Mutating a minibinder against Malassezia ferroxidase

The target was ferroxidase from Malassezia.

Target sequence: MTVYHRMVDHVLDELTAQLEELLETKDIDALEAGRGGSASDWDVEYAVRDVCSPQSGVLNLRLGSYGTYVLNKQPPTKQIWLSSPSSGPKRFDYDGAQQRWFTIKDDNLFYLDELLTEELSAVFQTTLDLAL

Starting binder: SEEEERERWKRFSELVEKLIEEFIKKGRVSEEYVEALREIFRELAEKGPRDDLIFNAVNMAKAYGGDEERIAELFRELL

Backbone model:
Amino acid sequence: MTVYHRMVDHVLDELTAQLEELLETKDIDALEAGRGGSASDWDVEYAVRDVCSPQSGVLNLRLGSYGTYVLNKQPPTKQIWLSSPSSGPKRFDYDGAQQRWFTIKDDNLFYLDELLTEELSAVFQTTLDLAL
Amino acid sequence: SEEEERERWKRFSELVEKLIEEFIKKGRVSEEYVEALREIFRELAEKGPRDDLIFNAVNMAKAYGGDEERIAELFRELL
């Protein structure tokens, strides 16, 4: 439990900080051009609840017309749960030897950092370097 | 194809988000959105288990700070 909480809090904190910087520095109106969304529909929020419910942390990344990503801490299974508007749901486990979050779906291996880097690079129309 | 699968997930995610917003705000959901969700659910279930679709909707609901159990029951009844 303690190792899981340290590792999951680290990756979600780092991701949140990097996404906040992206939303502040990128030309969101250009990314929405011709798509019907607006910069006011874009947001990143990491909600941590420690007094109101047994809820784990939830990262909500709203990208307007590109969709909404949700990442959730899931302590009972020691996982990170992802809802991707591009590739659907995935449940990631932690690989301590590689220090990476991974999942296997339909016999394909996915790493959380690589999946997010690839999908978000397409959204932001540039090669991102997400240091998770 | 991968492009077709991405479009199905995007449409599914959009419909789920709208239904959660309606449910939280009004306590009920429009029949039109429910019918559209059921159609895309059938298309997605061809390639994946039903539980993954419900899991995705419940996970998305957490972003809205709503009653996760009520929302989970909603999607189990709808799907």

All structures and binding effects described here were predicted by computer, and none was measured in a laboratory.

The first step made the binder mutations E17→Q/A63→P. E17, in helix 1, had hydrogen-bonded to target T68, while A63, in the loop after helix 3, had rested against target N60 and V70. The variant came out ahead in the prediction and became the parent, the design on which further mutations were made. Q17 kept the hydrogen bond, and P63 added contact with target V58 and a backbone hydrogen bond to target R49. Proline's ring may have filled the site better while stiffening the loop, though either mutation could have supplied the gain.

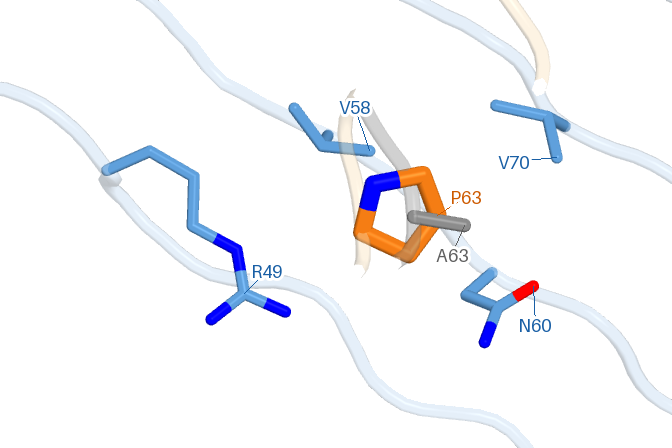
A63→P beside target R49, V58, N60 and V70, with the old side chain gray, the new one orange and target residues blue. Here and below, any dashes link polar atoms that lie close in one sampled model; only those that persist from model to model count as bonds in the text.

Next came D51→A/E68→R. On the binder, D51 in helix 3 had only grazed target R91, and E68 in helix 4 had no lasting contact. The prediction put this variant behind the parent. A51 made no steady contact, R68 just brushed target D50, and binder K10 and Q17 lost their contacts with target Y66 and T68. Removing two negative charges may have been unhelpful near the target's arginines.

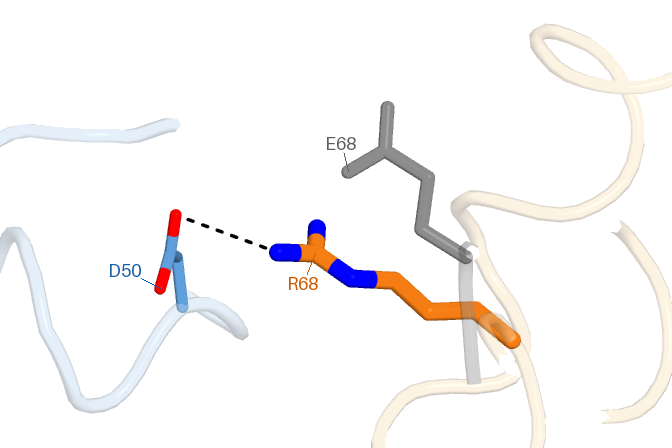
E68→R near target D50, with the old binder laid onto the new pose.

W9→D/D52→V changed a helix 1 tryptophan that had lain along target S86, S87, G88 and P89, and a helix 3 aspartate that had formed a salt bridge with target R91. The result fell far behind, and the binder could not be placed reliably on the target. A small, charged aspartate was probably a poor substitute for tryptophan's broad ring, although the charge at position 52 was removed at the same time.

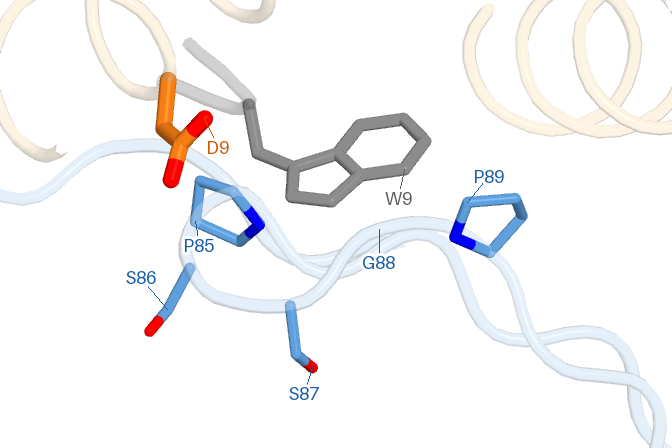
W9→D beside target P85 through P89, with the variant laid onto the earlier design's pose.

The step K62→S/P63→L altered the end of helix 3 and the adjoining loop. K62 had leaned on target V58 and N72, and P63 had touched target R49, V58, N60 and V70. This pair came out behind. S62 kept V58 and took over the backbone bond to R49 but did not reach N72, while L63 retained only N60 and V70. Binder Q17 also lost its bond to target T68. Serine's shorter reach or the loss of proline's rigidity could have been responsible.

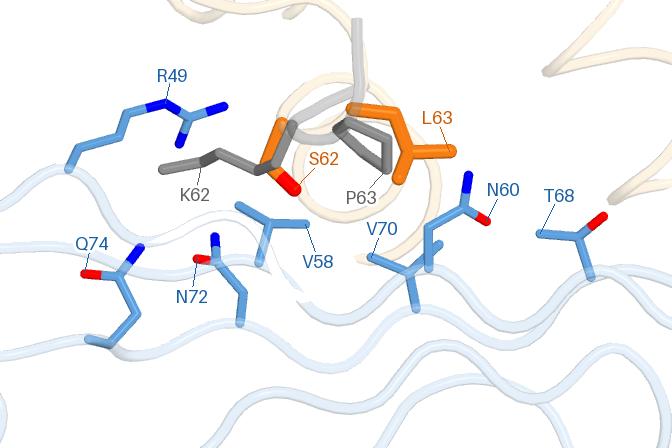
K62→S/P63→L among target R49, V58, N60, V70 and N72.

In N59→D/E68→F, the helix 3 asparagine had touched target W81 and hydrogen-bonded to target S83 and the backbone of V70, whereas E68 had no steady partner. The variant trailed the parent by a wide margin, with no dependable bound structure. Unlike asparagine, a charged aspartate side chain cannot donate a hydrogen bond and is costly to bury. That was a plausible cause, but an effect of the new phenylalanine could not be excluded.

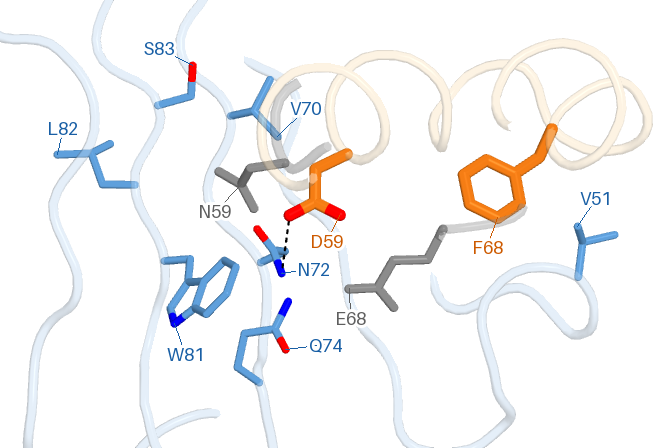
N59→D/E68→F with target V51, V70, N72, W81 and S83.

K10→Q/S13→N changed two helix 1 residues. K10 had hydrogen-bonded to the backbones of target S65 and P85, touched Y66 and sat near the like-charged R35; S13 had rested on target P85. The parent stayed ahead in the prediction. Q10 kept both bonds and avoided the repulsion but lost Y66. N13 added a bond to the backbone of target S84, and binder R6 gained contact with target S86. These mostly favorable changes did not explain the result.

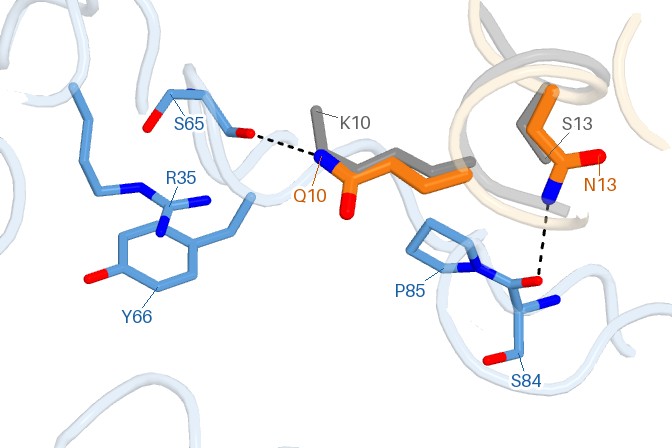
K10→Q/S13→N near target R35, S65, Y66, S84 and P85.

F55→M/N56→Q followed in helix 3. F55 had sat against target W81, P89, K90 and R91, and N56 had hydrogen-bonded to target S83 and touched P89. The variant came out about level, and the parent was retained. M55 kept all but K90, while Q56 held S83 and reached G88 and the S84 backbone. Binder D52 lost its salt bridge to target R91, and helix 1 lost contact with target Y66 and T68. Gains and losses may have cancelled.

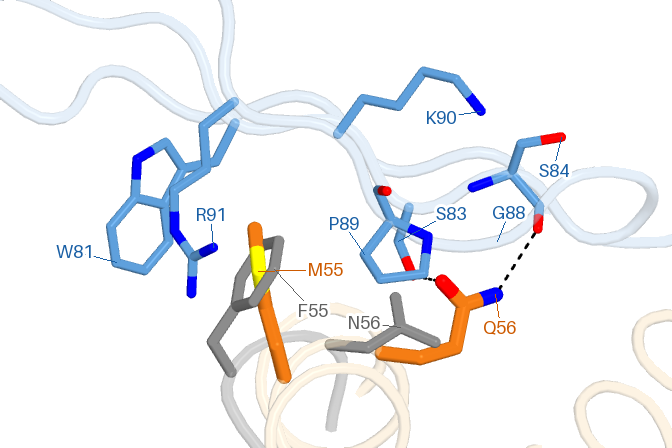
F55→M/N56→Q against target W81, S83, S84 and G88 through R91.

The next step, F55→A/P63→V, replaced the ring lying against target W81 and P89 through R91, along with the proline at target R49, V58, N60 and V70. It landed far behind. A55 scarcely reached W81 and R91, and V63 lost R49 and V58. Binder N59 gained a bond to target N72, but Q17 lost its bond to target T68. Alanine probably left a gap where the ring had been, and the poorer fit of the loop may have added to the cost.

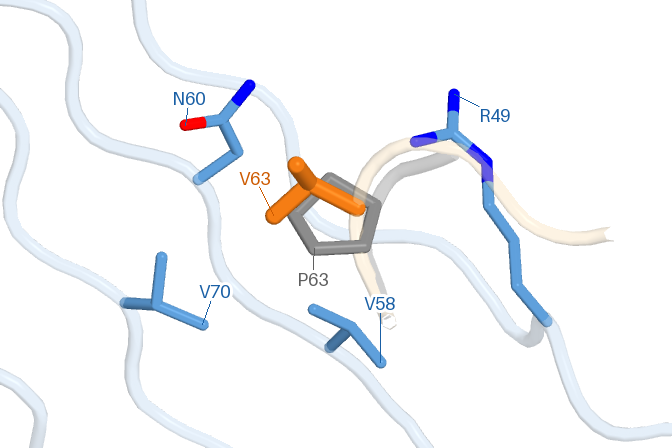
P63→V beside target R49, V58, N60 and V70.

N56→H/N59→L exchanged both helix 3 asparagines that had hydrogen-bonded to target S83. N56 had also touched target P89, and N59 target W81 and the V70 backbone. In the prediction this variant came out ahead, making it the new parent. H56 kept a bond to S83 and fitted against S83, S84, G88 and P89, while L59 gave up hydrogen bonding and lay against W81 and S83. In helix 1, K10 left target R35, S65 and Y66 for S86, and S13 gained a bond to the target P85 backbone. A flat ring and a nonpolar neighbor may have covered this patch better than two amides, but their separate contributions were not resolved.

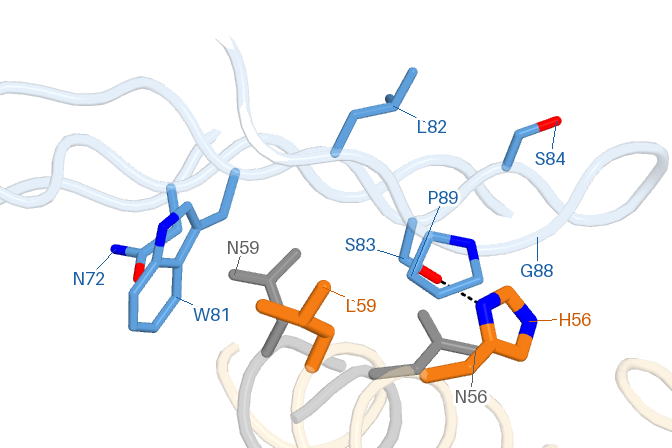
N56→H/N59→L against target W81, S83, S84, G88 and P89.

H56→Q/M60→R replaced that histidine, with its contacts to target S83, S84, G88 and P89, and a helix 3 methionine that had lightly touched target V70 and S83. The pair finished far behind the new parent. Q56 kept only G88 and P89, although R60 bonded to S83 and the target T68 backbone. Because glutamine at position 56 had been tolerated with other neighbors, the cost may have come from partly burying arginine or from its competing for S83.

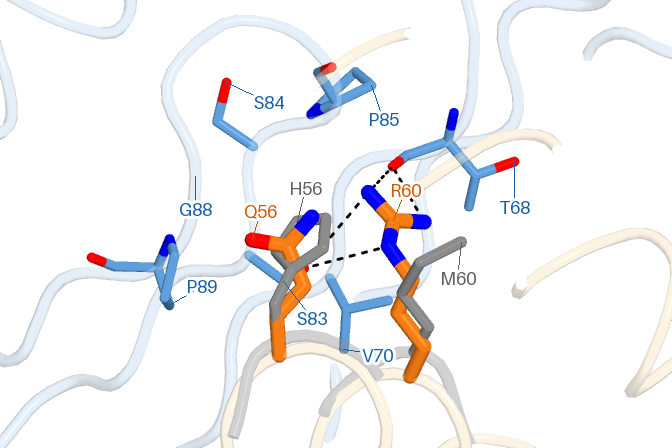
H56→Q/M60→R near target T68, V70, S83, G88 and P89.

Before the step S13→G/K62→L, S13 had both touched and hydrogen-bonded to target P85, and K62 had contacted target V58 and N72 with its backbone bonded to R49. The prediction left the variant far behind. G13 had no steady contact, L62 kept V58 and N72 but lost R49, and binder W9 and K10 both lost target S86. Glycine offers no side chain and tends to destabilize helices, so it may have loosened helix 1, adding to any cost of losing the lysine.

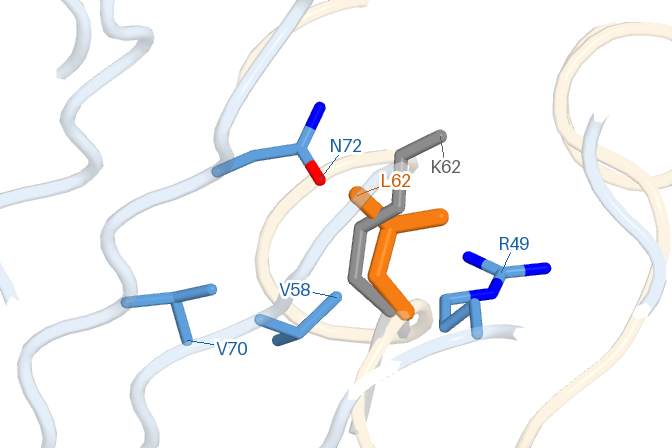
K62→L beside target R49, V58, V70 and N72.

E14→N/F55→E combined a helix 1 position that had no regular target contact with the phenylalanine covering target W81, P89 and R91. This design came out far behind. N14 remained uninvolved, and E55 formed a salt bridge with R91 but lost the ring's packing. The likeliest reading was that an ion pair could not replace nonpolar contact here, though N14 might also have weakened its helix.

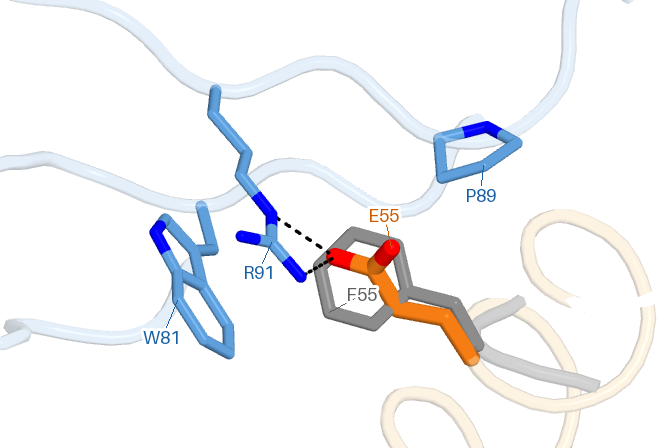
F55→E beside target W81, P89 and R91.

Then came K10→R/M60→S. K10 had touched target S86 and shared a backbone hydrogen bond with target P85, and M60 had skimmed target V70 and S83. The variant fell behind the parent. R10 kept the backbone bond, which needs no particular side chain, but lost S86. S60 stayed marginal, and binder Q17 gained contact with target T68. The lost S86 contact may have mattered, as may serine's weaker preference for helices.

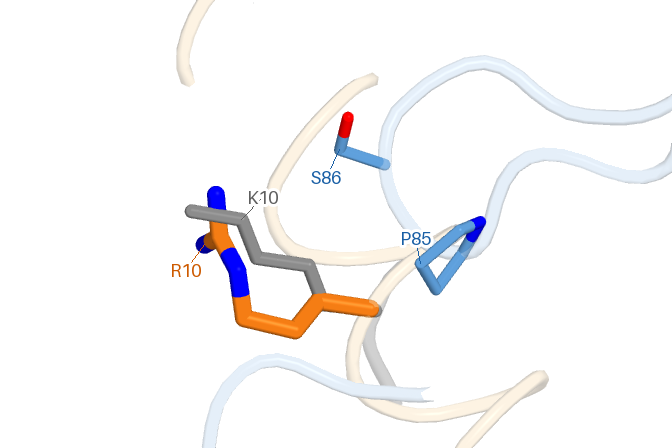
K10→R next to target P85 and S86.

K10→R/F55→M again changed the lysine at target P85 and S86, now together with the phenylalanine at target W81, P89 and R91. It came out behind as well. M55 preserved those contacts and added target K90, and binder D52 regained its salt bridge to R91. However, R10 again lost S86, and binder K62 lost its bond to target R49. Since methionine had appeared in a level variant and arginine in two that fell behind, arginine was the stronger suspect.

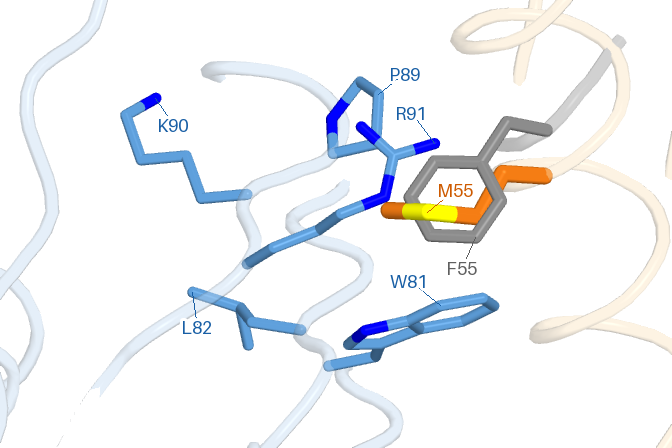
F55→M among target W81, L82, P89, K90 and R91.

In Q17→A/D52→S, the glutamine had by now only faint contact with target T68, while the aspartate had touched target P89 and formed a salt bridge with K105. The prediction placed the pair behind. A17 had no steady partner, and S52 hardly reached P89. Losing an acidic side chain beside the target's basic residues was the most apparent cost, though it was not tested alone.

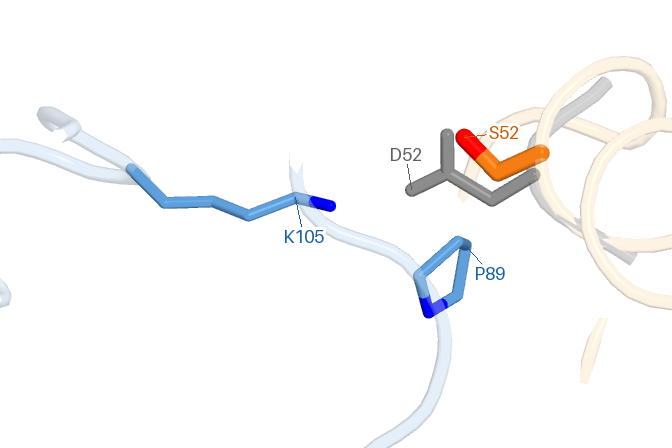
D52→S near target P89 and K105.

Q17→H/P63→W changed the same glutamine near target T68 and the proline seated on target V58, N60 and V70. The parent remained far ahead. Yet H17 settled against T68, and W63 spread over target E45, A47, R49, V58 and N60, leaving V70. Elsewhere, binder K10 lost target S86, S13 its bond to target P85, and D52 its contact with target P89. The bulky ring may have shifted the binder, gaining local contacts at the expense of distant ones.

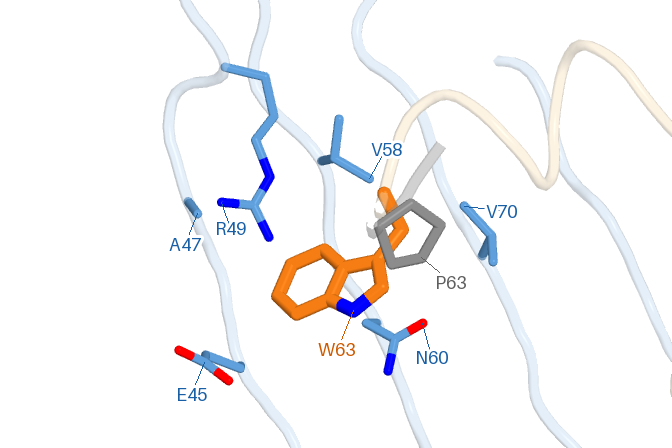
P63→W among target E45, A47, R49, V58, N60 and V70.

W9→D/P63→N replaced the tryptophan along target S86 through P89 and the proline on target V58, N60 and V70. This variant came out far behind, and its placement was too uncertain for contacts to be read. Both mutations put polar groups where largely nonpolar rings had met the target, which probably weakened two separate parts of the interface.

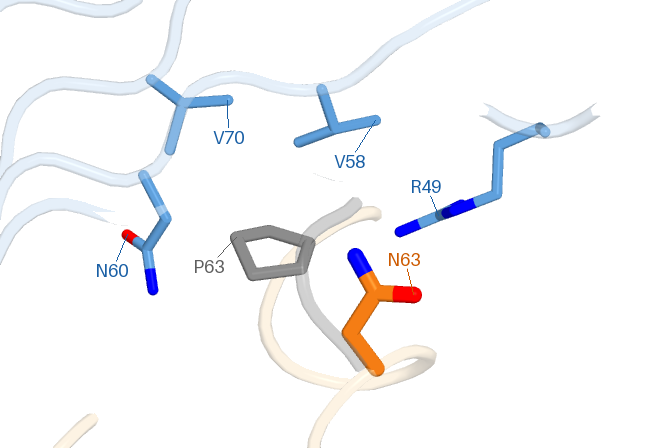
P63→N near target R49, V58, N60 and V70, with the variant laid onto the earlier design's pose.

The step W9→L/D52→A changed the tryptophan on target S86 through P89 and the aspartate at target P89 and K105. It too ended far behind, without a trustworthy bound arrangement. Leucine is nonpolar, so the result hinted that tryptophan's size and flatness mattered as well. The milder setback with serine at position 52 supported that reading without proving it.

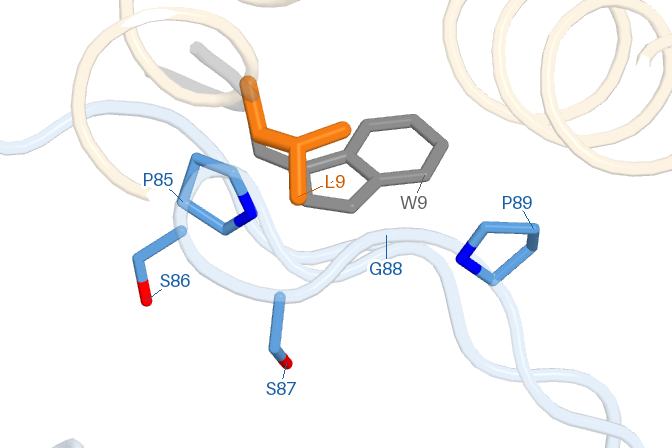
W9→L beside target P85 through P89, with the variant laid onto the earlier design's pose.

The best design overall carried E17→Q/N56→H/N59→L/A63→P. It came out far ahead of the starting binder in the prediction, with a confidently modelled interface.

Final binder: SEEEERERWKRFSELVQKLIEEFIKKGRVSEEYVEALREIFRELAEKGPRDDLIFHAVLMAKPYGGDEERIAELFRELL

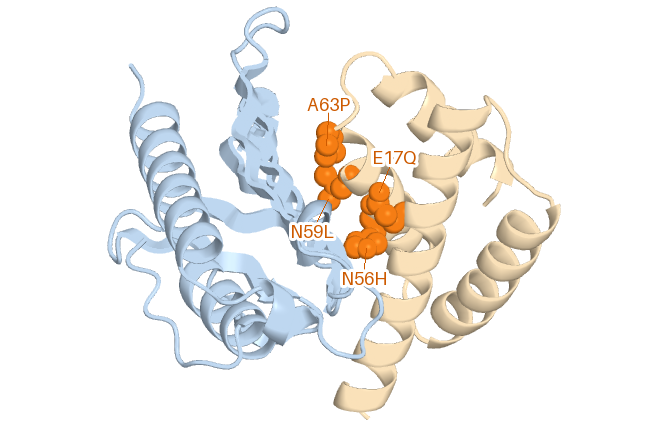
The whole final complex, with the target pale blue, the binder pale orange and the side chains that differ from the start as orange spheres.

The predictions favored a binder with aromatic rings on either side of target P89: W9 along target S86 through P89, and F55 against target W81 and R91. Methionine kept much of the packing at position 55 but was never part of a gain. Around target S83, the preferred pair was a hydrogen-bonding ring at binder position 56 and leucine at 59, while a compact proline at 63 suited target V58, N60 and V70. Supporting these were binder K10 and S13 by target P85, an acidic D52 near target K105 and R91, and the long K62 across target V58 and N72. The final model also paired binder R6 with target E119 and binder E68 with target R49 in salt bridges.

The predictions disfavored variants with smaller residues at binder position 9, alanine or glutamate at 55, aspartate at 59, arginine at 10 or 60, glycine at 13, no negative charge at 52, or replacements for K62 and P63. Because mutations always came in pairs, each of these preferences remained an inference. Overall, designs fared best when close packing was preserved across the whole site, and an extra hydrogen bond or salt bridge did not reliably make up for losing it.